The target is a tail fiber assembly protein from Enterobacterales, or possibly one domain of it. Its binding site combines a polar, charged stretch near the N-terminus with a partly hydrophobic helical surface. The binder is a nanobody, numbered sequentially rather than by an antibody scheme.

Target sequence: MKLTDENKRKPVITLHSIMEGSSSITQVFYDEDGDWQFFDSEIISETDYMVVGVNQIISVDNSLLFLPDMSLGEKVQRTSKSGGWEKF

Starting binder: QVQLQESGGGLVQAGGSLRLSCAVSGITVSDAYMYWYRQAPGKQRELVAIITDEGIIGYADSAKGRFTISRDNTKNTVYLQMDNLKPEDTAVYYCNANRDGTHYWGQGTQVTVSS

Modelled complex:
């Protein structure tokens, strides 16, 4: 599944700190249920989780336009916002 | 019916420039994600540039700093300005529209960069 092929309003899980620009996306999950999750590499507080649309997560990180095709249960990471994505 | 028509390809010397156009009918370019792909002989097709319906732009690493995607909503047309062309840019360039997960393809235009 490519993120750019999803319905632009499909809900995805991310962090308040990512949407506010105080943190960067370094981990992406396409879980077994077909849900997308976008996190940094930090320890996550329960209160930092939030739900946004696919178009909203792309708007805060344009590099997601080139996210690789992901199969159910796949996860990818990168060292920085400018790095390449690797499966883990 | 949705139609995409590429034009502006040709033969150019290394270091030169070309502007590709993709004229679209049947859908509005600002309601779709618009893509430029390229395919060199014997290679897989690769994404070069994208502009979203909201105007968010992305480039492949091989295109950054040299290529510019744009659109003209009054002409329902998408462009790829290609500067500082290199022999490795030689390929057939395809326009693609993604509307609600459905992809529409043009026939492609040949770009040949001589050394």
């Amino acid at each position: 599944m490519k993120l750019t092929d999803e319905n632009k309003r499909k809900p995805v899980i991310t962090l308040h700190s990512i949407m506010e620009g105080s943190s960067s996306i370094t981990q992406v999950f396409y879980d077994e249920d077909g849900d997308w999750q976008f996190f940094d590499s930090e320890i996550i507080s329960e209160t930092d989780y939030m739900v946004v649309g696919v178009n909203q997560i792309i708007s805060v990180d344009n590099s997601l336009l080139f996210l690789p095709d992901m199969s159910l249960g796949e996860k990818v990471q990168r060292t920085s916002k400018s790095g390449g994505w690797e499966k883990f | 019916q949705v139609q995409l028509q590429e034009s502006g390809g040709g033969l150019v010397q290394a270091g030169g420039s070309l502007r590709l156009s993709c004229a679209v009918s049947g859908i509005t370019v600002s309601d779709a994600y618009m893509y430029w792909y390229r395919q060199a002989p014997g290679k897989q097709r690769e994404l070069v540039a994208i502009i979203t319906d909201e105007g968010i732009i992305g480039y492949a690493d091989s295109a950054k700093g040299r290529f510019t995607i744009s659109r003209d909503n009054t002409k329902n047309t998408v462009y790829l300005q290609m500067d500082n062309l290199k022999p490795e840019d030689t390929a057939v360039y395809y326009c693609n529209a993604n509307r609600d997960g459905t992809h529409y393809w043009g026939q492609g235009t040949q770009v040949t960069v001589s050394s």

The polar stretch includes target Thr4 through Arg9, and the helical surface includes Asn55, Ile58, Ser59, Asn62, Leu65 and Phe66. All structures and outcomes here are computed predictions, with nothing measured in a lab.

## Trial 1

What is the call on I56L: keep, cut or indifferent?

Prediction: Indifferent; modelled binding is about flat, and the starting design stays. In CDR2, binder Ile56 rests against target Ile58, Ser59 and Asn62. Leucine loses only the Asn62 contact, suggesting that a similarly sized hydrophobic side chain does much the same job.

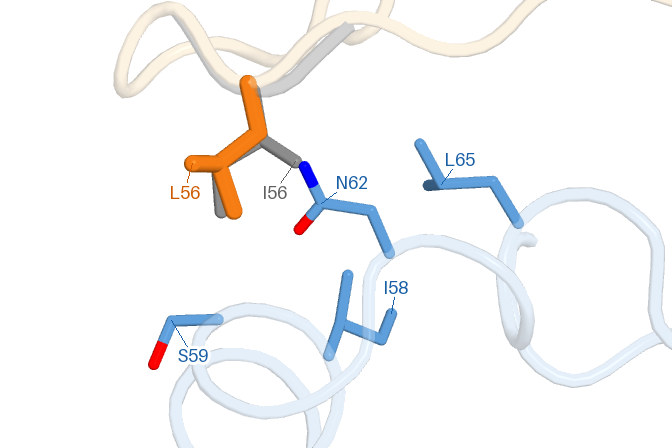
I56L beside target Ile58, Ser59, Asn62 and Leu65, with the old side chain gray, the new one orange and target residues blue. Only one of the repeated predictions is pictured each time, with dashes for its possible hydrogen bonds; the text goes by what most predictions agree on, which may be fewer bonds.

## Trial 2

Would swapping the best design so far for the I50Q, E54D variant improve binding?

Prediction: No, a large setback is expected. In CDR2, binder Ile50 lies against target Leu65, and binder Glu54 hydrogen-bonds to target Asn55. The variant cannot be placed reliably. Added polarity beside a leucine or the shorter reach of aspartate could be responsible.

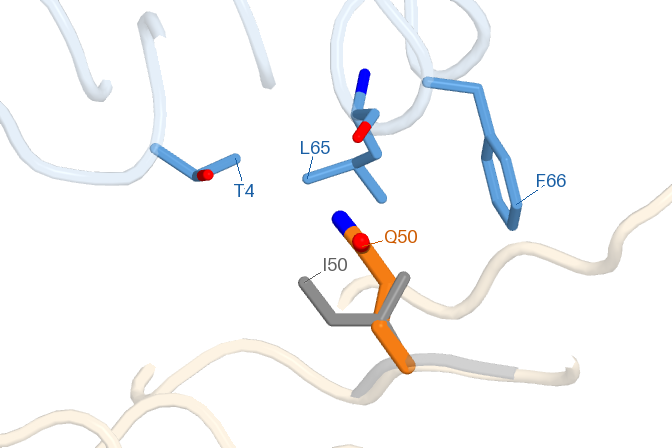
I50Q, laid onto the earlier design's pose, near target Thr4, Leu65 and Phe66.

## Trial 3

Do V29I and Y33W together hurt binding?

Prediction: No, they help modelled binding greatly, and both CDR1 substitutions are carried forward. Binder position 29 makes no steady target contact with either side chain. Binder Tyr33 touches target Thr4, whereas Trp33 also reaches Lys8, Asn55 and Ile58. The larger ring plausibly bridges the two parts of the site, though this trial cannot separate the substitutions.

Elsewhere, binder Asp31 and Asp53 gain contacts with target Lys8, and binder Asn98 gains a hydrogen bond to the target's Glu6 backbone. Binder Ile56 loses target Ile58, and binder His103 loses a hydrogen bond to target Asp5.

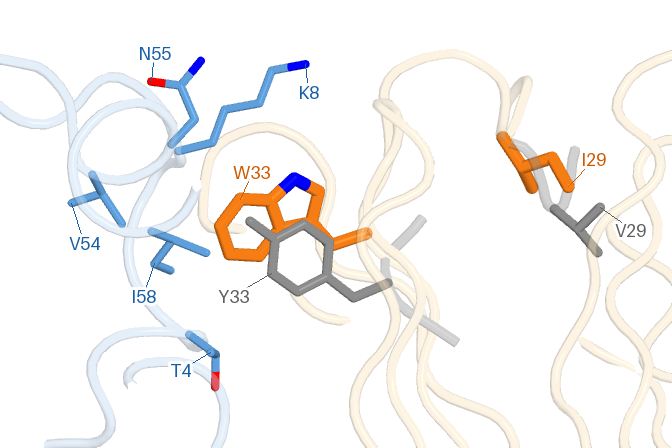
Y33W and V29I with target Thr4, Lys8, Val54, Asn55 and Ile58.

## Trial 4

Does I57S with G58E improve binding to the target?

Prediction: No, predicted binding is far worse. In CDR2, binder position 57 only grazes target Leu65 before and after. Binder Glu58 presses against target Leu65 and Phe66, which glycine hardly reaches. A charge against these hydrophobic residues may be costly, although I57S could contribute.

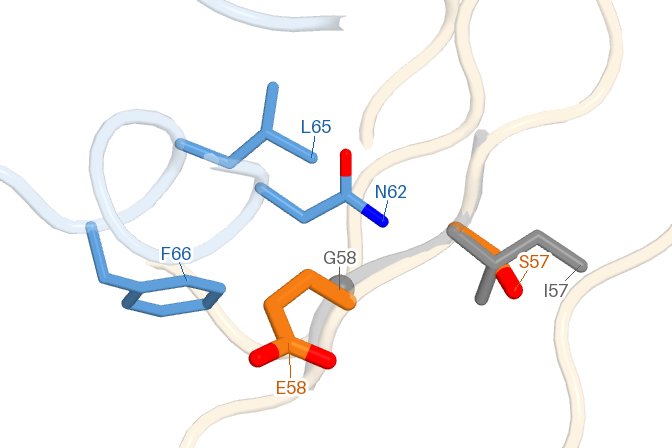
G58E and I57S near target Asn62, Leu65 and Phe66.

## Trial 5

Should we expect G101D to boost binding?

Prediction: No, expect a steep decline. In CDR3, binder Gly101 skims target Asp5, Glu6 and Asn7. Aspartate adds hydrogen bonds to Asn7, but other contacts shift: the binder loses its Asp31 bond to target Lys8, its Trp33 contact with target Asn55 and its Asn98 bond to target Glu6. The new charge may sit poorly near the target's acids, or the loop may need glycine's flexibility.

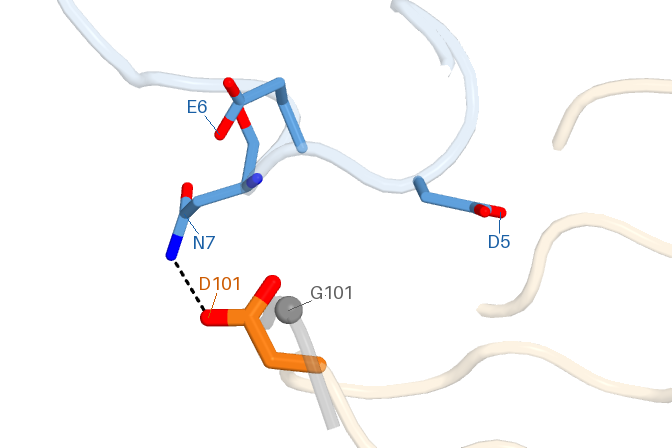
G101D beside target Asp5, Glu6 and Asn7.

## Trial 6

Keep, cut or indifferent: what is the call on I56T with N98H?

Prediction: Cut; computed binding worsens sharply. Binder Ile56 contacts target Ser59 and Asn62, while Asn98 in CDR3 hydrogen-bonds to the target backbone at Thr4, Asp5 and Glu6. No dependable pose emerges for the variant. A histidine ring may not fit that bonding geometry, and threonine offers less hydrophobic surface.

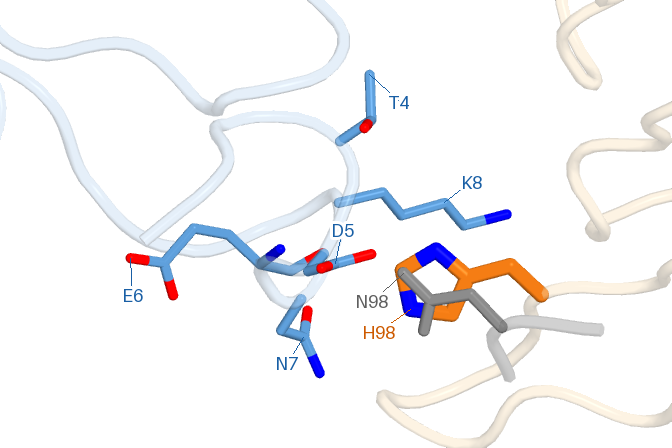
N98H with target Thr4, Asp5, Glu6, Asn7 and Lys8.

## Trial 7

Would the W33Y, G58A variant improve on the best design so far?

Prediction: No, it is a large predicted setback. Binder Tyr33 only brushes the target residues that tryptophan lies against, while binder Ala58 makes closer contact with target Leu65 and Phe66. CDR3 also loses hydrogen bonds to target Asn7 and the Asp5 and Glu6 backbone, though His103 gains another to Asp5. Either substitution could be at fault.

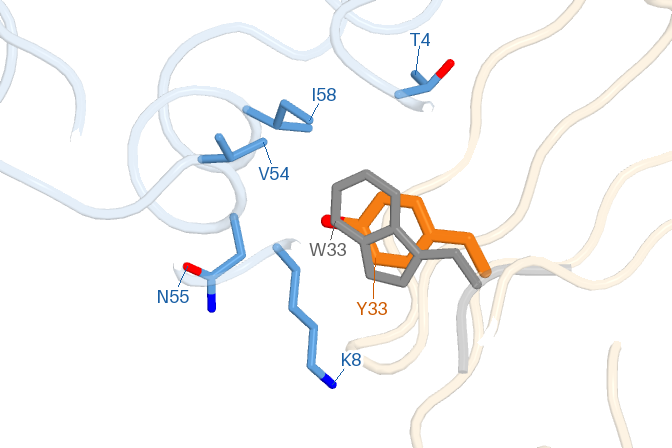
W33Y near target Thr4, Lys8, Val54, Asn55 and Ile58.

## Trial 8

Does W33Y alone hurt binding?

Prediction: Yes, it hurts modelled binding. Binder Tyr33 keeps its contact with target Lys8 but gives up Thr4, Asn55 and Ile58. Because binder Ile29 remains, this isolates a benefit of tryptophan, probably from its broader ring.

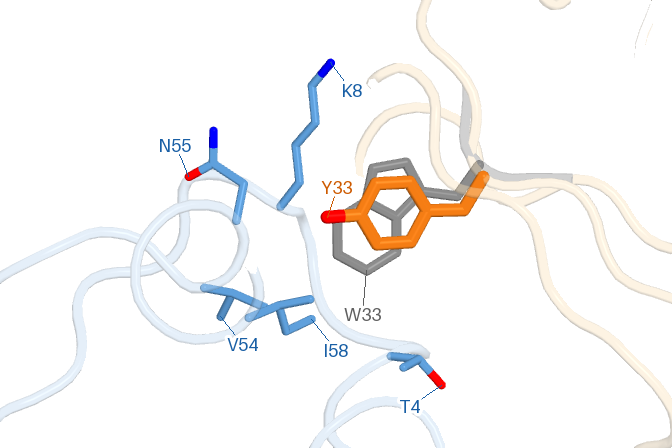
W33Y with target Thr4, Lys8, Val54, Asn55 and Ile58.

## Trial 9

Do W33D and D53K improve binding?

Prediction: No, they make predicted binding much worse. The variant has no trustworthy pose. It lacks the binder's Trp33 ring and replaces CDR2 Asp53, which forms a salt bridge with target Lys8, with a positive charge. Lost packing and charge repulsion are both plausible causes.

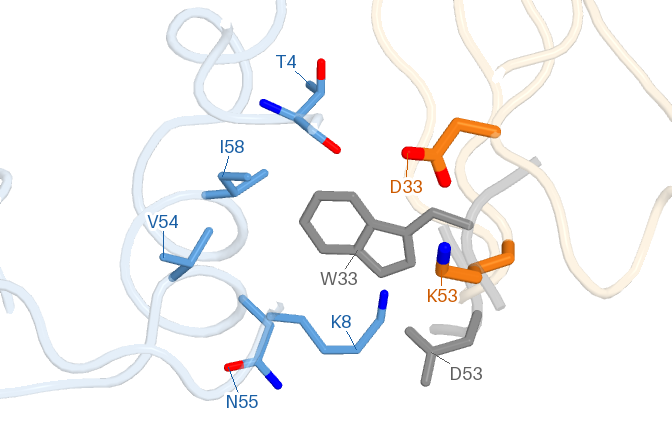
W33D and D53K near target Thr4, Lys8, Val54, Asn55 and Ile58.

## Trial 10

Is I56E likely to boost binding?

Prediction: No, expect a large decline. Binder Glu56 touches target Ser59 and Asn62 just as isoleucine does, and binder Asp31 even gains salt bridges with target Lys8 and Arg9. The contacts do not explain the result. One possibility is the cost of partly shielding a carboxylate from water.

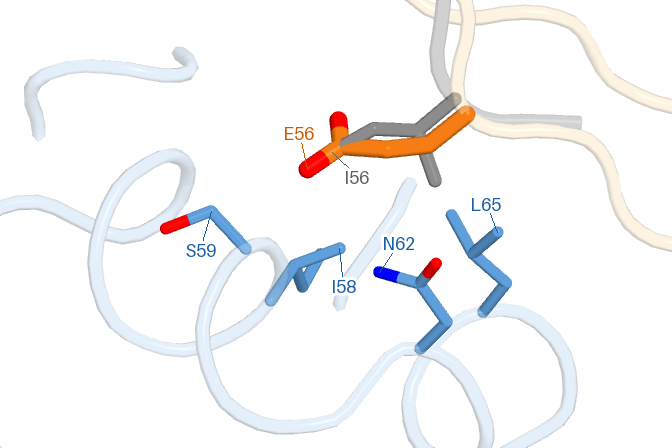
I56E beside target Ile58, Ser59, Asn62 and Leu65.

## Trial 11

What is the call on D53F with G101K: keep, cut or indifferent?

Prediction: Cut; expected binding falls steeply. Phenylalanine cannot reproduce the salt bridge from binder Asp53 to target Lys8. Lysine adds bulk where binder Gly101 lightly meets target Asp5 through Asn7. Either may matter, but the variant's placement is too uncertain to show new contacts.

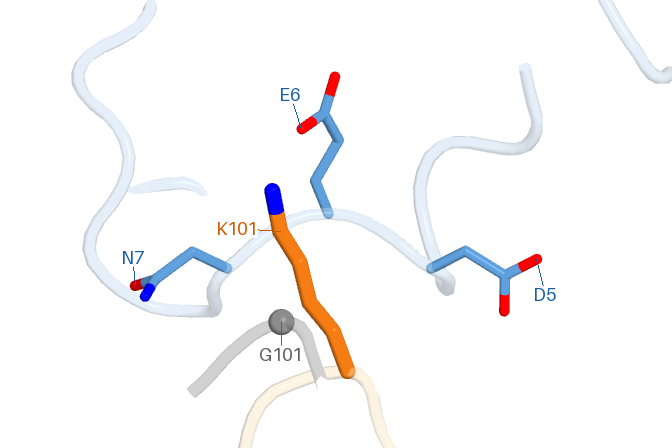
G101K near target Asp5, Glu6 and Asn7.

## Trial 12

Would swapping the best design so far for the T52K variant improve binding?

Prediction: No, a major setback is predicted. Binder Thr52 in CDR2 now makes only glancing contact with target Leu65, and the lysine variant yields no reliable pose. A long, charged side chain may be hard to accommodate beside that hydrophobic residue.

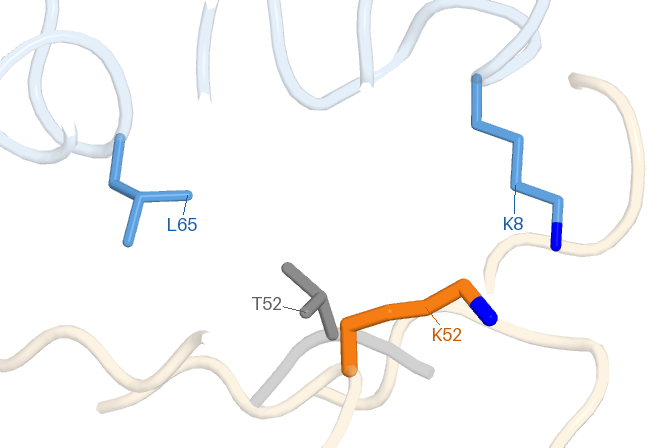
T52K, laid onto the earlier design's pose, with target Lys8 and Leu65.

## Trial 13

Does T52M with H103N hurt binding?

Prediction: Yes, it hurts computed binding badly. Binder Thr52 grazes target Leu65, while His103 in CDR3 rests on target Asp5 and hydrogen-bonds to its backbone. The variant cannot be positioned with confidence. Methionine, like lysine, may be too long for position 52, but H103N could also contribute.

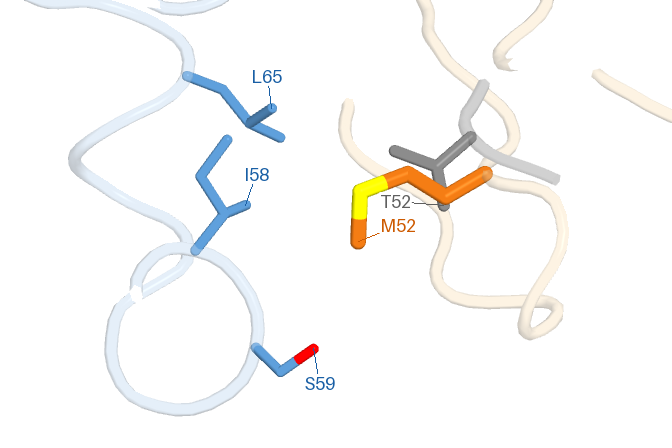
T52M near target Ile58, Ser59 and Leu65.

## Trial 14

Does Y35K improve binding to the target?

Prediction: Yes, modelled binding improves, and Y35K is carried forward. In CDR1, binder Tyr35 hydrogen-bonds to the backbone of target Thr4. Lysine keeps that bond, adds packing and a hydrogen bond to the Thr4 side chain, and forms a salt bridge with target Asp5. Binder Trp33 also gains contact with target Val54. A flexible, positive side chain appears to suit this polar, acidic spot.

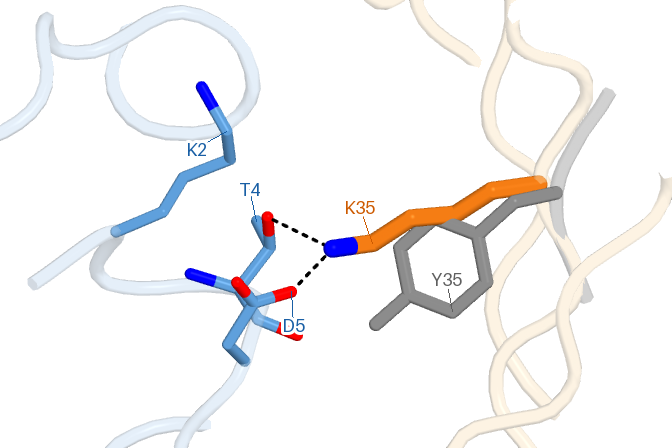
Y35K beside target Lys2, Thr4 and Asp5.

## Trial 15

Should we expect T28S and G58A to boost binding?

Prediction: No, expect a decline. Binder position 28 in CDR1 has no consistent target contact either way. Binder Ala58 meets target Leu65 and Phe66 more fully than glycine, and binder Ile56 gains contact with Leu65. These added contacts do not account for the loss.

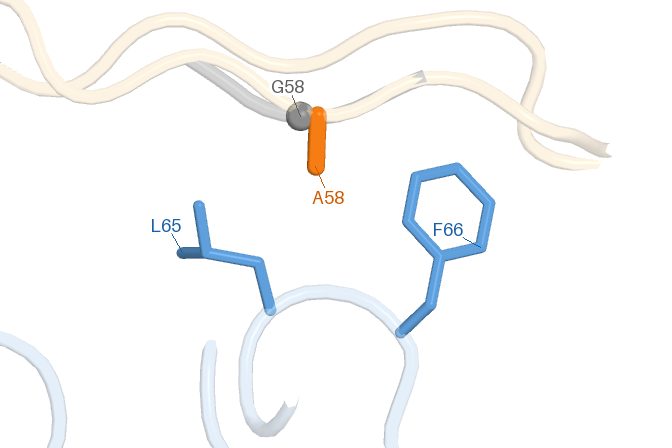
G58A near target Leu65 and Phe66.

## Trial 16

Keep, cut or indifferent: what is the call on H103N alone?

Prediction: Indifferent; predicted binding is roughly level, and His103 stays. Binder Asn103 preserves the packing and backbone hydrogen bond at target Asp5. Binder Asn98 gains contact with that residue, while binder Asp100 loses its salt bridge with target Arg9. This tolerance points toward T52M as the problem in trial 13, although that design lacks Lys35.

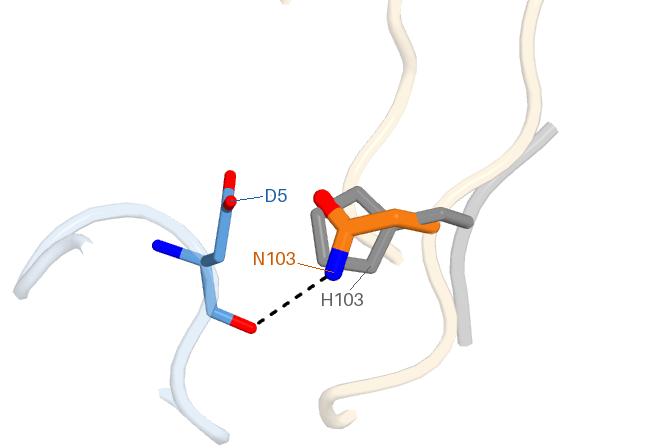
H103N beside target Asp5.

## Trial 17

Would G58A alone improve on the best design so far?

Prediction: No, it is a predicted setback. Binder Ala58 again sits against target Leu65 and Phe66, which glycine only skims. The methyl group may crowd the interface, or CDR2 may need a backbone shape that glycine adopts more easily. G58A could therefore explain trial 15 by itself.

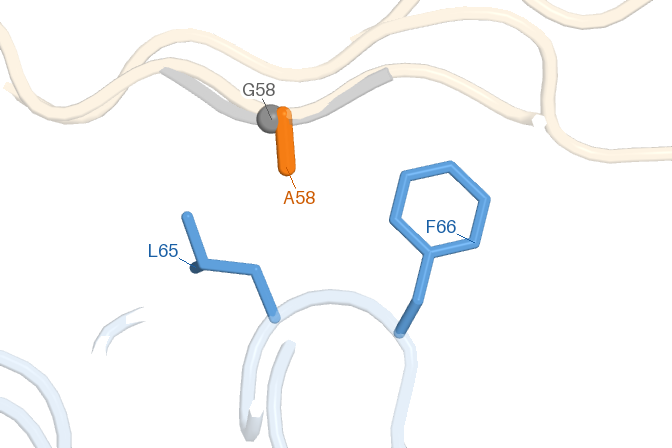
G58A with target Leu65 and Phe66.

## What this target wants

The best design overall carries V29I, Y33W and Y35K. It is predicted to bind far better than the starting design, and its interface is modelled with confidence.

Final binder: QVQLQESGGGLVQAGGSLRLSCAVSGITISDAWMKWYRQAPGKQRELVAIITDEGIIGYADSAKGRFTISRDNTKNTVYLQMDNLKPEDTAVYYCNANRDGTHYWGQGTQVTVSS

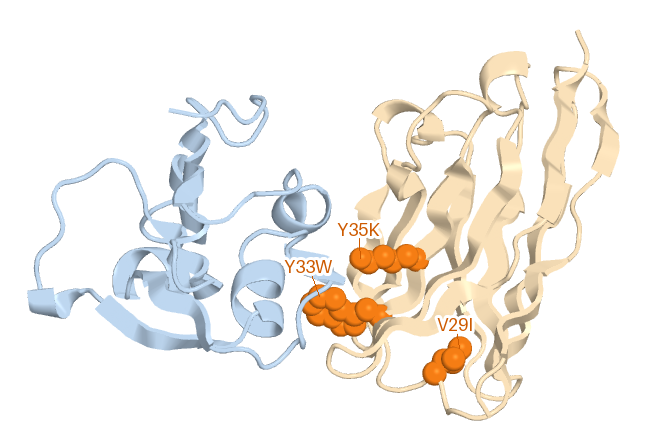
The final complex, with the target pale blue, the binder pale orange and the V29I, Y33W and Y35K side chains as orange spheres.

The predictions favor a broad aromatic tryptophan at binder position 33, spanning target Thr4, Lys8, Val54, Asn55 and Ile58, and a lysine at binder position 35, facing target Thr4 and Asp5. Single substitutions support both choices, whereas Ile29 is never tested alone.

Along the polar stretch, the favored design pairs binder Asp31 and Asp53 with target Lys8, binder Asn98 with the target backbone, and binder Asp100 with target Asn7 and Arg9. On the helical side, binder Leu47, Ile50 and Ala60 cover target Leu65 and Phe66 with hydrophobic side chains. None of these binder residues is varied alone. Binder position 56 accepts isoleucine or, in the starting design, leucine, and position 103 accepts histidine or asparagine.

The predictions also favor keeping binder Gly58, Gly101 and the compact Thr52. They argue against larger side chains at those positions and against glutamate at position 56, even where a substitution adds contacts.